# Side-chain changes in a nanobody designed against ribosomal protein L7ae

The target is the 50S ribosomal protein L7ae from Candidatus Cloacimonadota, or possibly one domain of it. The site spans a helix, the strand after it and the nearby C-terminal region.

Target sequence: MVKESKEKVANMLRIARKAKAVAMGRIAVERSIKKGETLLIFAGKKENNFMRKRAQDCISKGIKISHLFDDSELSNIFGRQKLTLVAVIDKNFTRGINEILES

Starting nanobody: EVQLVESGGGLVQAGGSLRLSCAASGRTSSIGSVGWFRQAPGKERTFVARISWSGSTTYYADSVKGRFTISRDNAKNTVYLQMNSLKPEDTAIYYCAAEITNYNTLPDYYWGQGTQVTVSS

Predicted starting complex, target first:
Amino acid sequence: MVKESKEKVANMLRIARKAKAVAMGRIAVERSIKKGETLLIFAGKKENNFMRKRAQDCISKGIKISHLFDDSELSNIFGRQKLTLVAVIDKNFTRGINEILES
Amino acid sequence: EVQLVESGGGLVQAGGSLRLSCAASGRTSSIGSVGWFRQAPGKERTFVARISWSGSTTYYADSVKGRFTISRDNAKNTVYLQMNSLKPEDTAIYYCAAEITNYNTLPDYYWGQGTQVTVSS
């Protein structure tokens, strides 16, 4: 994938954070999945075991899990050293991200 | 693209057995795993079993452990679900799904059309 597309997705995530269109951290992401609000998850390697346990449920619900950003990249995008798991809960941001990655 | 074709569904009495097949074609080298999911009338689609494309790792829903076995024939790009000791509550449309691992983009899921399994008492 072109490096520009990855940077565009990172910027989209920063905007989504400001628009309160993301769930951040394991507790919030798990609750968002259960409520049917989650459309797309970005997970760093720290979160591999957490997401492995939930992979089947995500597949059933059509929730995509992306490892596009590693742990340090996710932390930098959101300005939080411990934040390596984020769910996008807004259809427009999800569609915008998909369009960037598919172009 | 990956195309999946399920087969092997049908009507069977409780206690009986069926073997479902999921034949994969197209860009199969990109498949990370294949799973079986089922949807009973009026209910949500739920997980049944999943196997990694290498064949080394399997996962089962608690409701089917000990009764169902998922396996893969690497030579035929086919994943099987052996269903033994079938119960009326196993009645559903069974779907296979392939997860395409893509390290630089979002993962894709490809679904078969489904095959009906009906278990009569």

All structures here are computed, as is every judgment of whether a change helps or harms binding; nothing is measured. Numbering is sequential along each chain rather than by an antibody scheme. Each round changes the binder, starting from the best design so far.

## The helix and its adjoining loop

Round 1 swaps tyrosine 109 to leucine, which is predicted to leave a weaker binder. Tyr109, in CDR3, lies against target Ile59 and Gly62 and hydrogen-bonds to the Ile63 backbone. Leucine has neither ring nor hydroxyl, and the variant cannot be placed reliably.

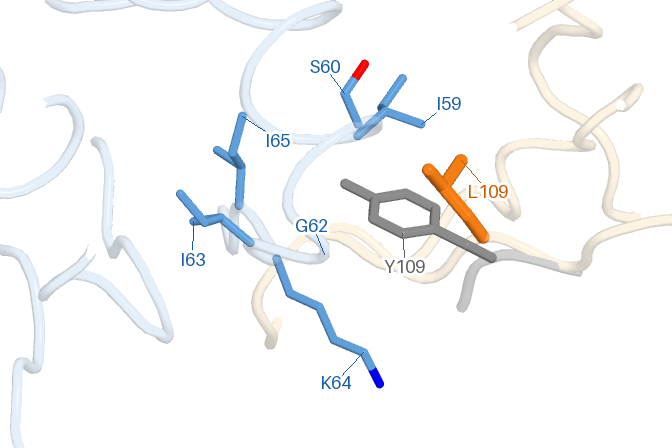
Tyrosine 109 to leucine, overlaid on the earlier pose near target Ile59, Gly62 and Ile63, with the old side chain gray, the new orange and the target blue. Each close-up shows one of several predicted models, with close polar atoms joined by dashes; the text counts only contacts that most of the models share.

In round 2, with arginine 50 changed to proline and threonine 105 to isoleucine, predicted binding is reduced. Arg50, in CDR2, rests on target Gln56, while Thr105 in CDR3 grazes target Leu101. Proline may distort the binder's strand, but the pose is uncertain and neither change is isolated.

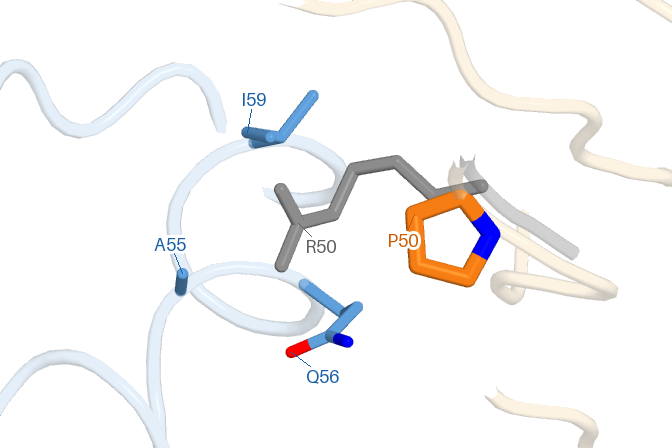
Arginine 50 to proline, overlaid on the earlier pose near target Gln56.

Round 3 changes only arginine 50 to leucine, and expected affinity is lower. No dependable pose emerges; a shorter, nonpolar side chain probably suits target Gln56 poorly.

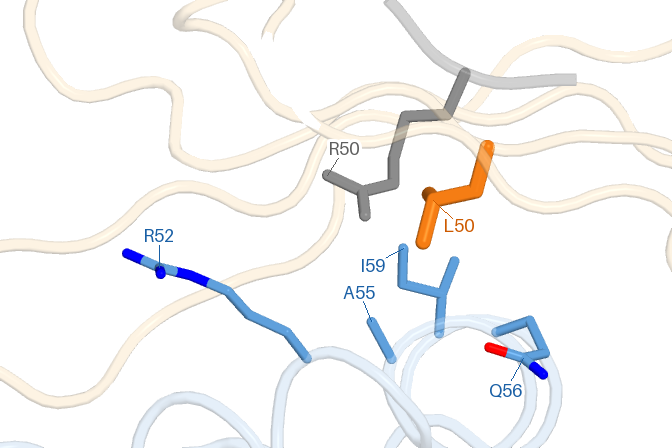
Arginine 50 to leucine beside target Arg52 and Gln56.

Round 4 combines tyrosine 59 to asparagine, glutamate 99 to aspartate and tyrosine 109 to arginine, and is predicted to bind worse than the best design so far. Binder Tyr59 skims target Arg52 and Gln56, and binder Glu99 skims Ile59. Losing Tyr109 could explain the result, though the complex is too uncertain to tell.

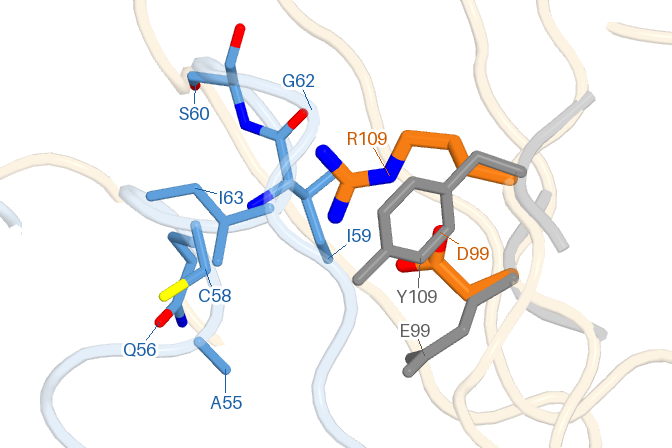
Tyrosine 109 to arginine and glutamate 99 to aspartate, overlaid on the earlier pose near target Ile59 and Ile63.

For round 5, tyrosine 109 to phenylalanine, the prediction in a word is worse. The ring alone yields no reliable pose, suggesting that the hydroxyl supplies an important bond to the target's Ile63 backbone.

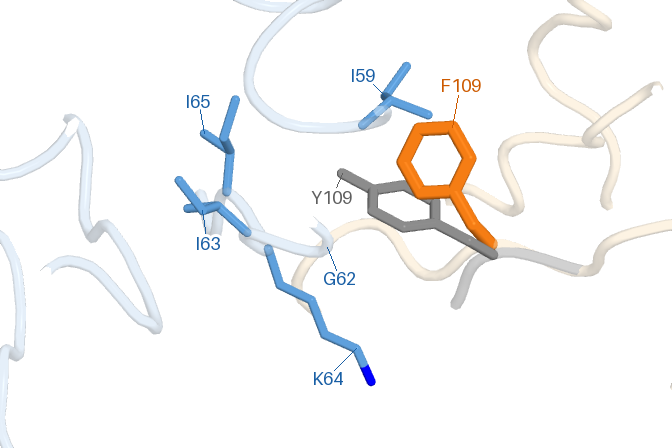
Tyrosine 109 to phenylalanine, overlaid on the earlier pose near target Gly62 and Ile63.

## The strand edge

Round 6 swaps proline 107 to serine, which is predicted to make a stronger binder. Pro107 sits against target Lys64 and Ile65 but has no backbone NH to donate. Ser107 hydrogen-bonds to the Ile65 backbone, including main chain to main chain, which plausibly explains the gain. Binder Arg50 now bonds to target Gln56 and the Arg52 backbone, and Glu99 settles on target Ile59, although binder Leu106 leaves Leu40 and Asn98. Ser107 is carried forward.

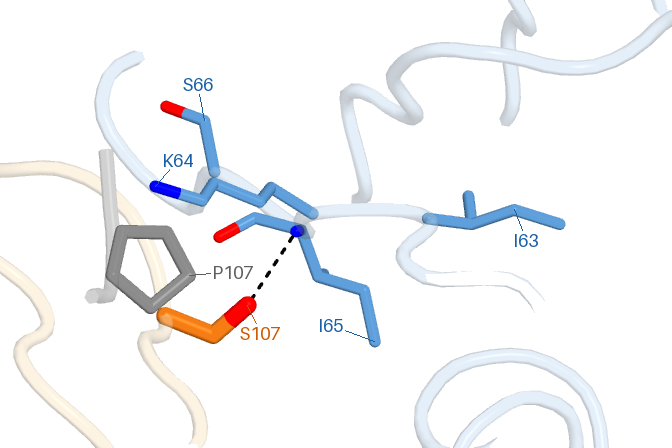
Proline 107 to serine beside target Lys64 and Ile65.

In round 7, with asparagine 104 changed to phenylalanine and threonine 105 to arginine, modelled binding is enhanced. Phe104 brushes target Ser66 as well as Leu68, which asparagine already reached. Arg105 keeps threonine's light contact with target Ile65, Ser66 and His67 but not Leu101, and binder Ser107 closes onto Ile65. These small shifts do not clearly explain the gain. Both changes are kept.

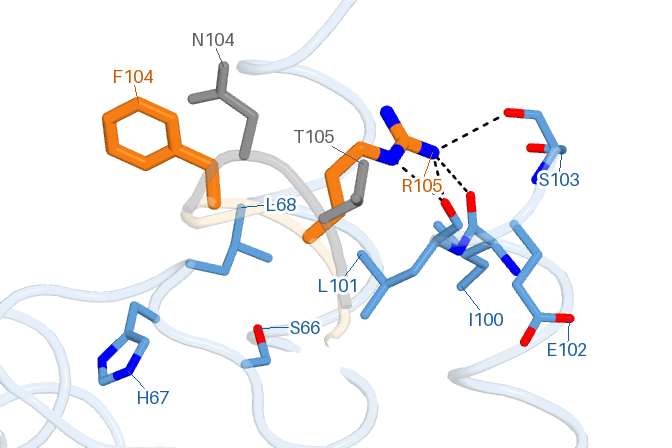
Asparagine 104 to phenylalanine and threonine 105 to arginine near target Ser66, His67 and Leu68.

## CDR2 and the middle of CDR3

Round 8 changes arginine 50 to lysine, and expected affinity is much lower. Lysine keeps the charge but only grazes target Gln56, losing the bonds to it and to Arg52. Binder Ser107 also loosens on target Ile65. Arginine's reach and branched hydrogen-bonding group seem to matter more than charge alone.

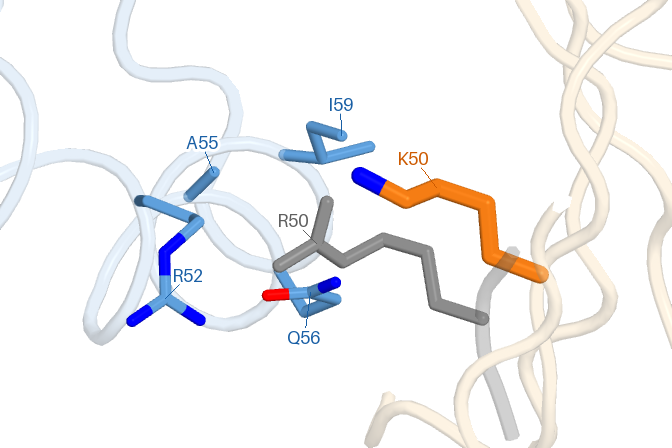
Arginine 50 to lysine beside target Arg52 and Gln56.

Round 9, with arginine 50 to isoleucine, glutamate 99 to phenylalanine and tyrosine 103 to serine, is predicted to bind far worse than the best design so far. No pose is trustworthy. Tyr103 has no lasting target contact, so losing Arg50's bonds or Glu99's fit against target Ile59 is the likelier cause.

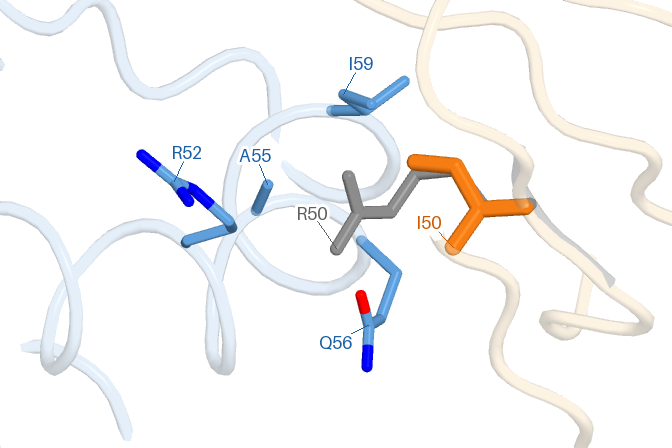
Arginine 50 to isoleucine, overlaid on the earlier pose near target Arg52 and Gln56.

For round 10, threonine 101 to isoleucine, tyrosine 103 to aspartate and leucine 106 to arginine, the computed verdict is much worse. Of the three original residues, only Leu106 steadily meets the target, at Lys64, Ser66, Leu101 and Glu102. The variant has no reliable pose, so the cause stays open.

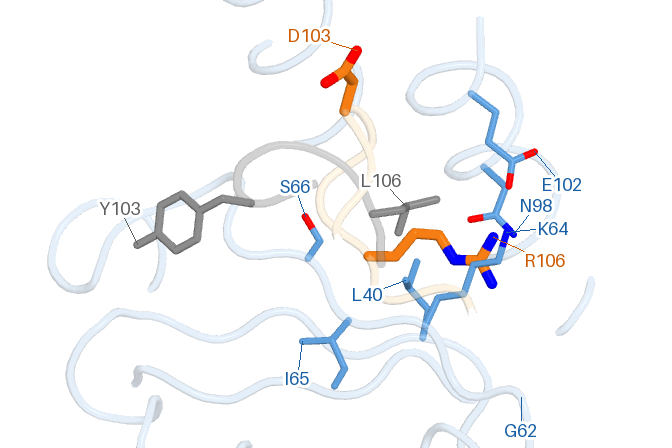
Leucine 106 to arginine and tyrosine 103 to aspartate, overlaid on the earlier pose near target Lys64 and Asn98.

Round 11 swaps tyrosine 103 to glutamate, leucine 106 to tyrosine and serine 107 to leucine, which is predicted to leave a far weaker binder. Its placement is uncertain. Leucine lacks serine's hydroxyl and may crowd the backbone pairing at target Ile65, but the other changes could contribute.

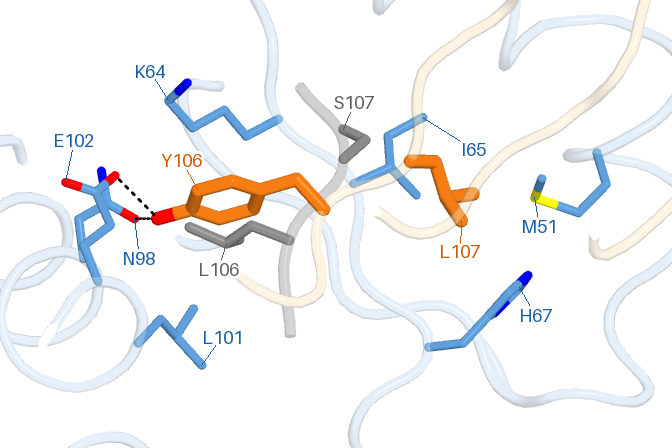
Leucine 106 to tyrosine and serine 107 to leucine near target Lys64, Ile65 and Leu101.

In round 12, with tyrosine 59 changed to aspartate, phenylalanine 104 to lysine and serine 107 to methionine, predicted binding is greatly reduced. The ring of binder Tyr59, by now resting on target Arg52, is removed, and position 107 again grows beside target Ile65. Without a dependable pose, these effects cannot be separated.

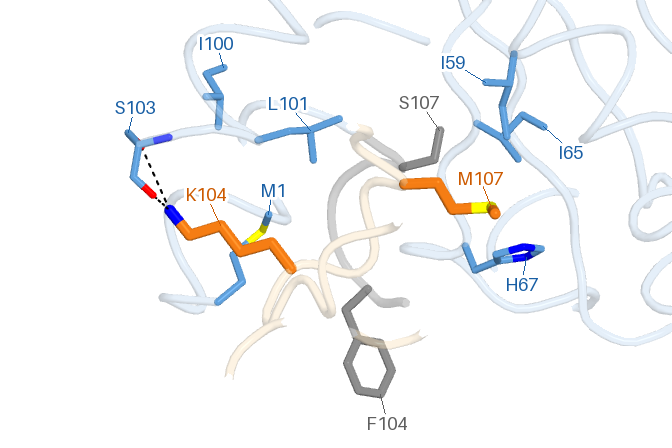
Phenylalanine 104 to lysine and serine 107 to methionine near target Ile65, His67 and Leu101.

## Around the helix and the C-terminal patch

Round 13 changes tyrosine 103 to phenylalanine and leucine 106 to tyrosine, and expected affinity is much lower. Position 103 stays clear of the target. Tyr106 retains target Lys64, Ser66 and Leu101 but loses Glu102, and binder Ser107 eases away from Ile65. A rigid ring may fit poorly here.

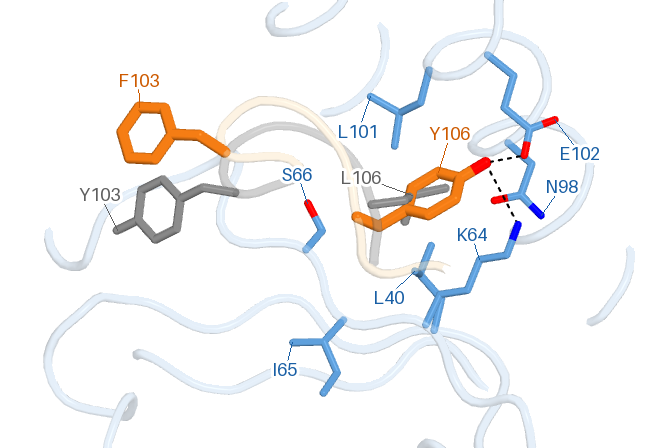
Leucine 106 to tyrosine and tyrosine 103 to phenylalanine near target Lys64, Leu101 and Glu102.

Round 14, serine 33 to asparagine in CDR1, is predicted to bind far worse than the best design so far. Ser33 just reaches target Ile59, whereas asparagine makes no lasting contact. Binder Arg50 loses its bonds to target Arg52 and Gln56, and framework Phe37 leaves Gln56, suggesting that the larger residue disturbs its neighbours.

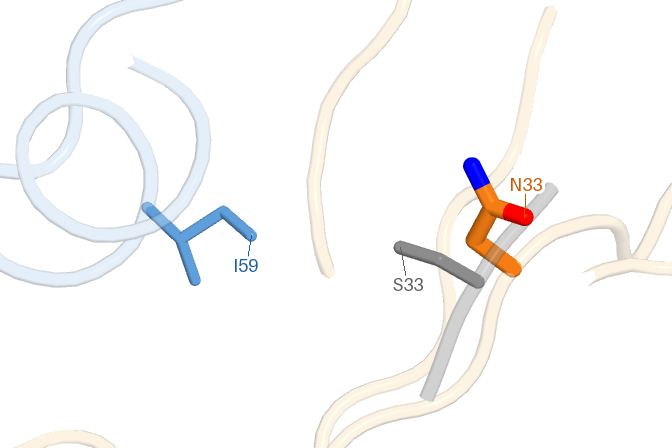
Serine 33 to asparagine near target Ile59.

For round 15, arginine 50 to tyrosine, tyrosine 103 to tryptophan and arginine 105 to asparagine, the forecast is much worse. The complex is not reliably modelled. Arg105 only skims the target, so losing Arg50's bonds is a plausible, though unisolated, cause.

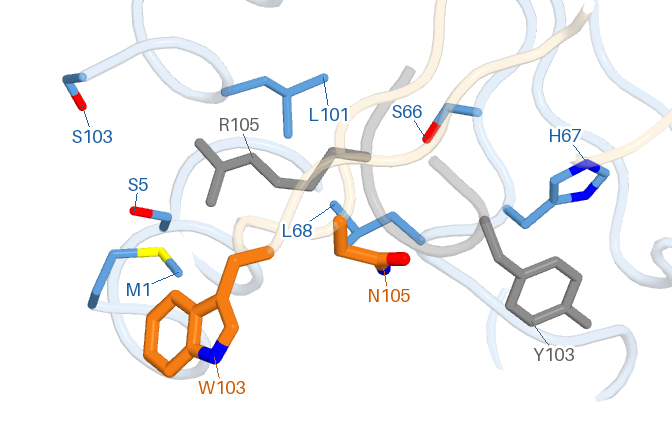
Arginine 105 to asparagine and tyrosine 103 to tryptophan near target His67 and Leu101.

Round 16 swaps arginine 50 to threonine, glutamate 99 to glutamine and tyrosine 103 to serine, which is predicted to give a far weaker binder. The pose is again unresolved. Threonine is polar but probably too short to bridge target Arg52 and Gln56.

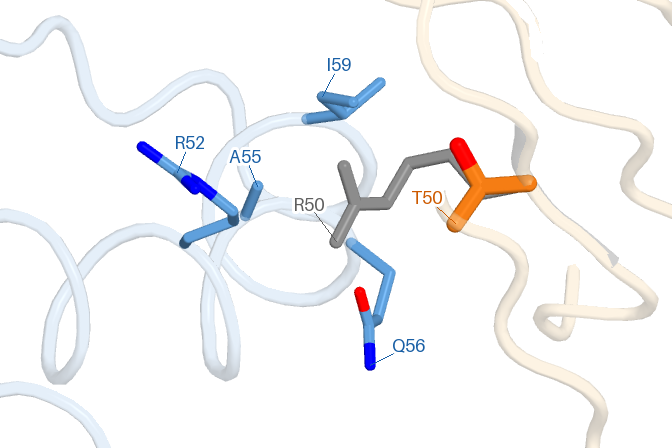
Arginine 50 to threonine, overlaid on the earlier pose near target Arg52 and Gln56.

In round 17, with tyrosine 103 changed to aspartate and leucine 106 to tyrosine, modelled binding is reduced. Asp103 makes no steady contact, Tyr106 again misses target Glu102, and the salt bridge from binder Asp108 to target Lys64 disappears. This too suggests a poor fit for the ring.

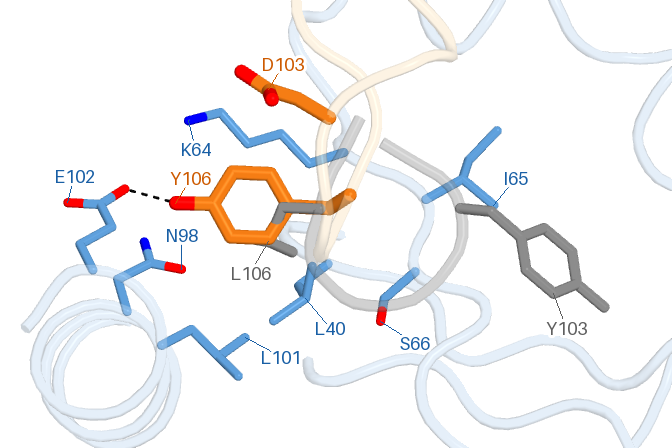
Leucine 106 to tyrosine and tyrosine 103 to aspartate near target Lys64 and Leu101.

Round 18 changes serine 29 to glycine, tyrosine 103 to aspartate and leucine 106 to arginine, and expected affinity is higher. Position 29, in CDR1, stays off the target, while Asp103 grazes target Ser103. Arg106 lies along target Leu40, Lys64, Ser66 and Leu101 and hydrogen-bonds to the side chain and backbone of Asn98. This may outweigh the nearby like charge of Lys64 and the loss of Arg50's bond to target Arg52. Binder Phe104 also gains target Glu102.

Round 10 shares Asp103 and Arg106, so the opposite outcomes point to harm from binder Ile101, help from Gly29, or both. All three of this round's changes are kept.

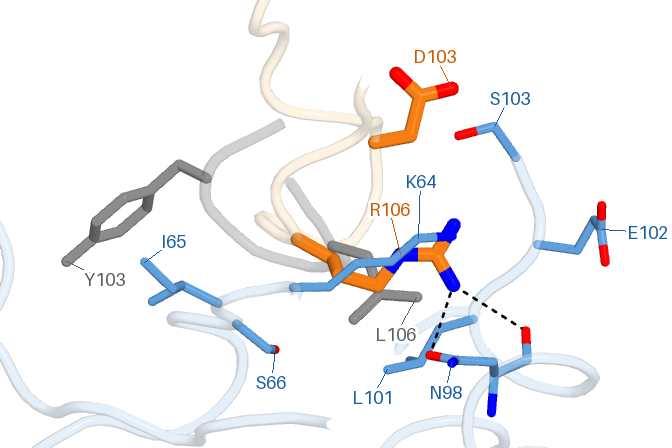
Leucine 106 to arginine and tyrosine 103 to aspartate near target Lys64, Asn98 and Ser103.

## What the target favors

The round 18 design is the best overall, with a confidently modelled interface and far better predicted binding than the start. It carries Gly29, Asp103, Phe104, Arg105, Arg106 and Ser107.

Final nanobody: EVQLVESGGGLVQAGGSLRLSCAASGRTGSIGSVGWFRQAPGKERTFVARISWSGSTTYYADSVKGRFTISRDNAKNTVYLQMNSLKPEDTAIYYCAAEITNDFRRSDYYWGQGTQVTVSS

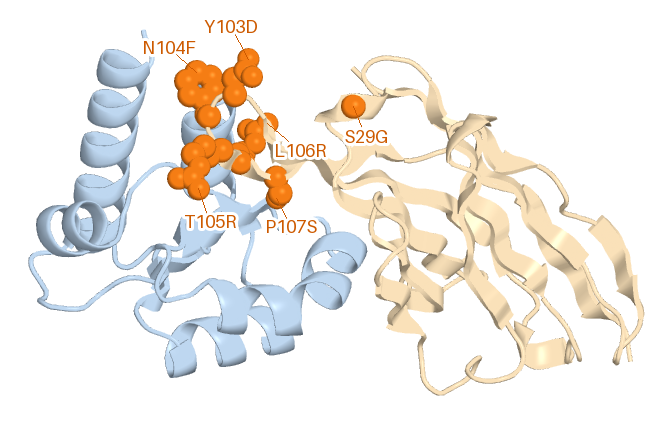
The final complex, with the target pale blue, the binder pale orange and side chains that differ from the start as orange spheres.

At the target helix, the predictions favor arginine at binder position 50 to bond with Gln56, a small serine at 33, and tyrosine at 109 to cover Ile59 and reach the Ile63 backbone. Framework Phe37, Phe47 and Trp111 also rest on this helix, though none is tested.

Along the strand, they favor serine at binder position 107 pairing with target Ile65, while Arg105 pairs with the His67 backbone and Asp108 bridges to Lys64. Beyond it, binder Phe104 covers target Val2, Ser5, Leu101 and Glu102, and a long, flexible Arg106 reaches Asn98, although neither is tested alone.

The predictions discourage replacing Arg50 or Tyr109, even conservatively, as well as asparagine at 33 and proline at 107. On the less direct evidence of combined changes, they also disfavor tyrosine at 106 and bulky side chains at 107.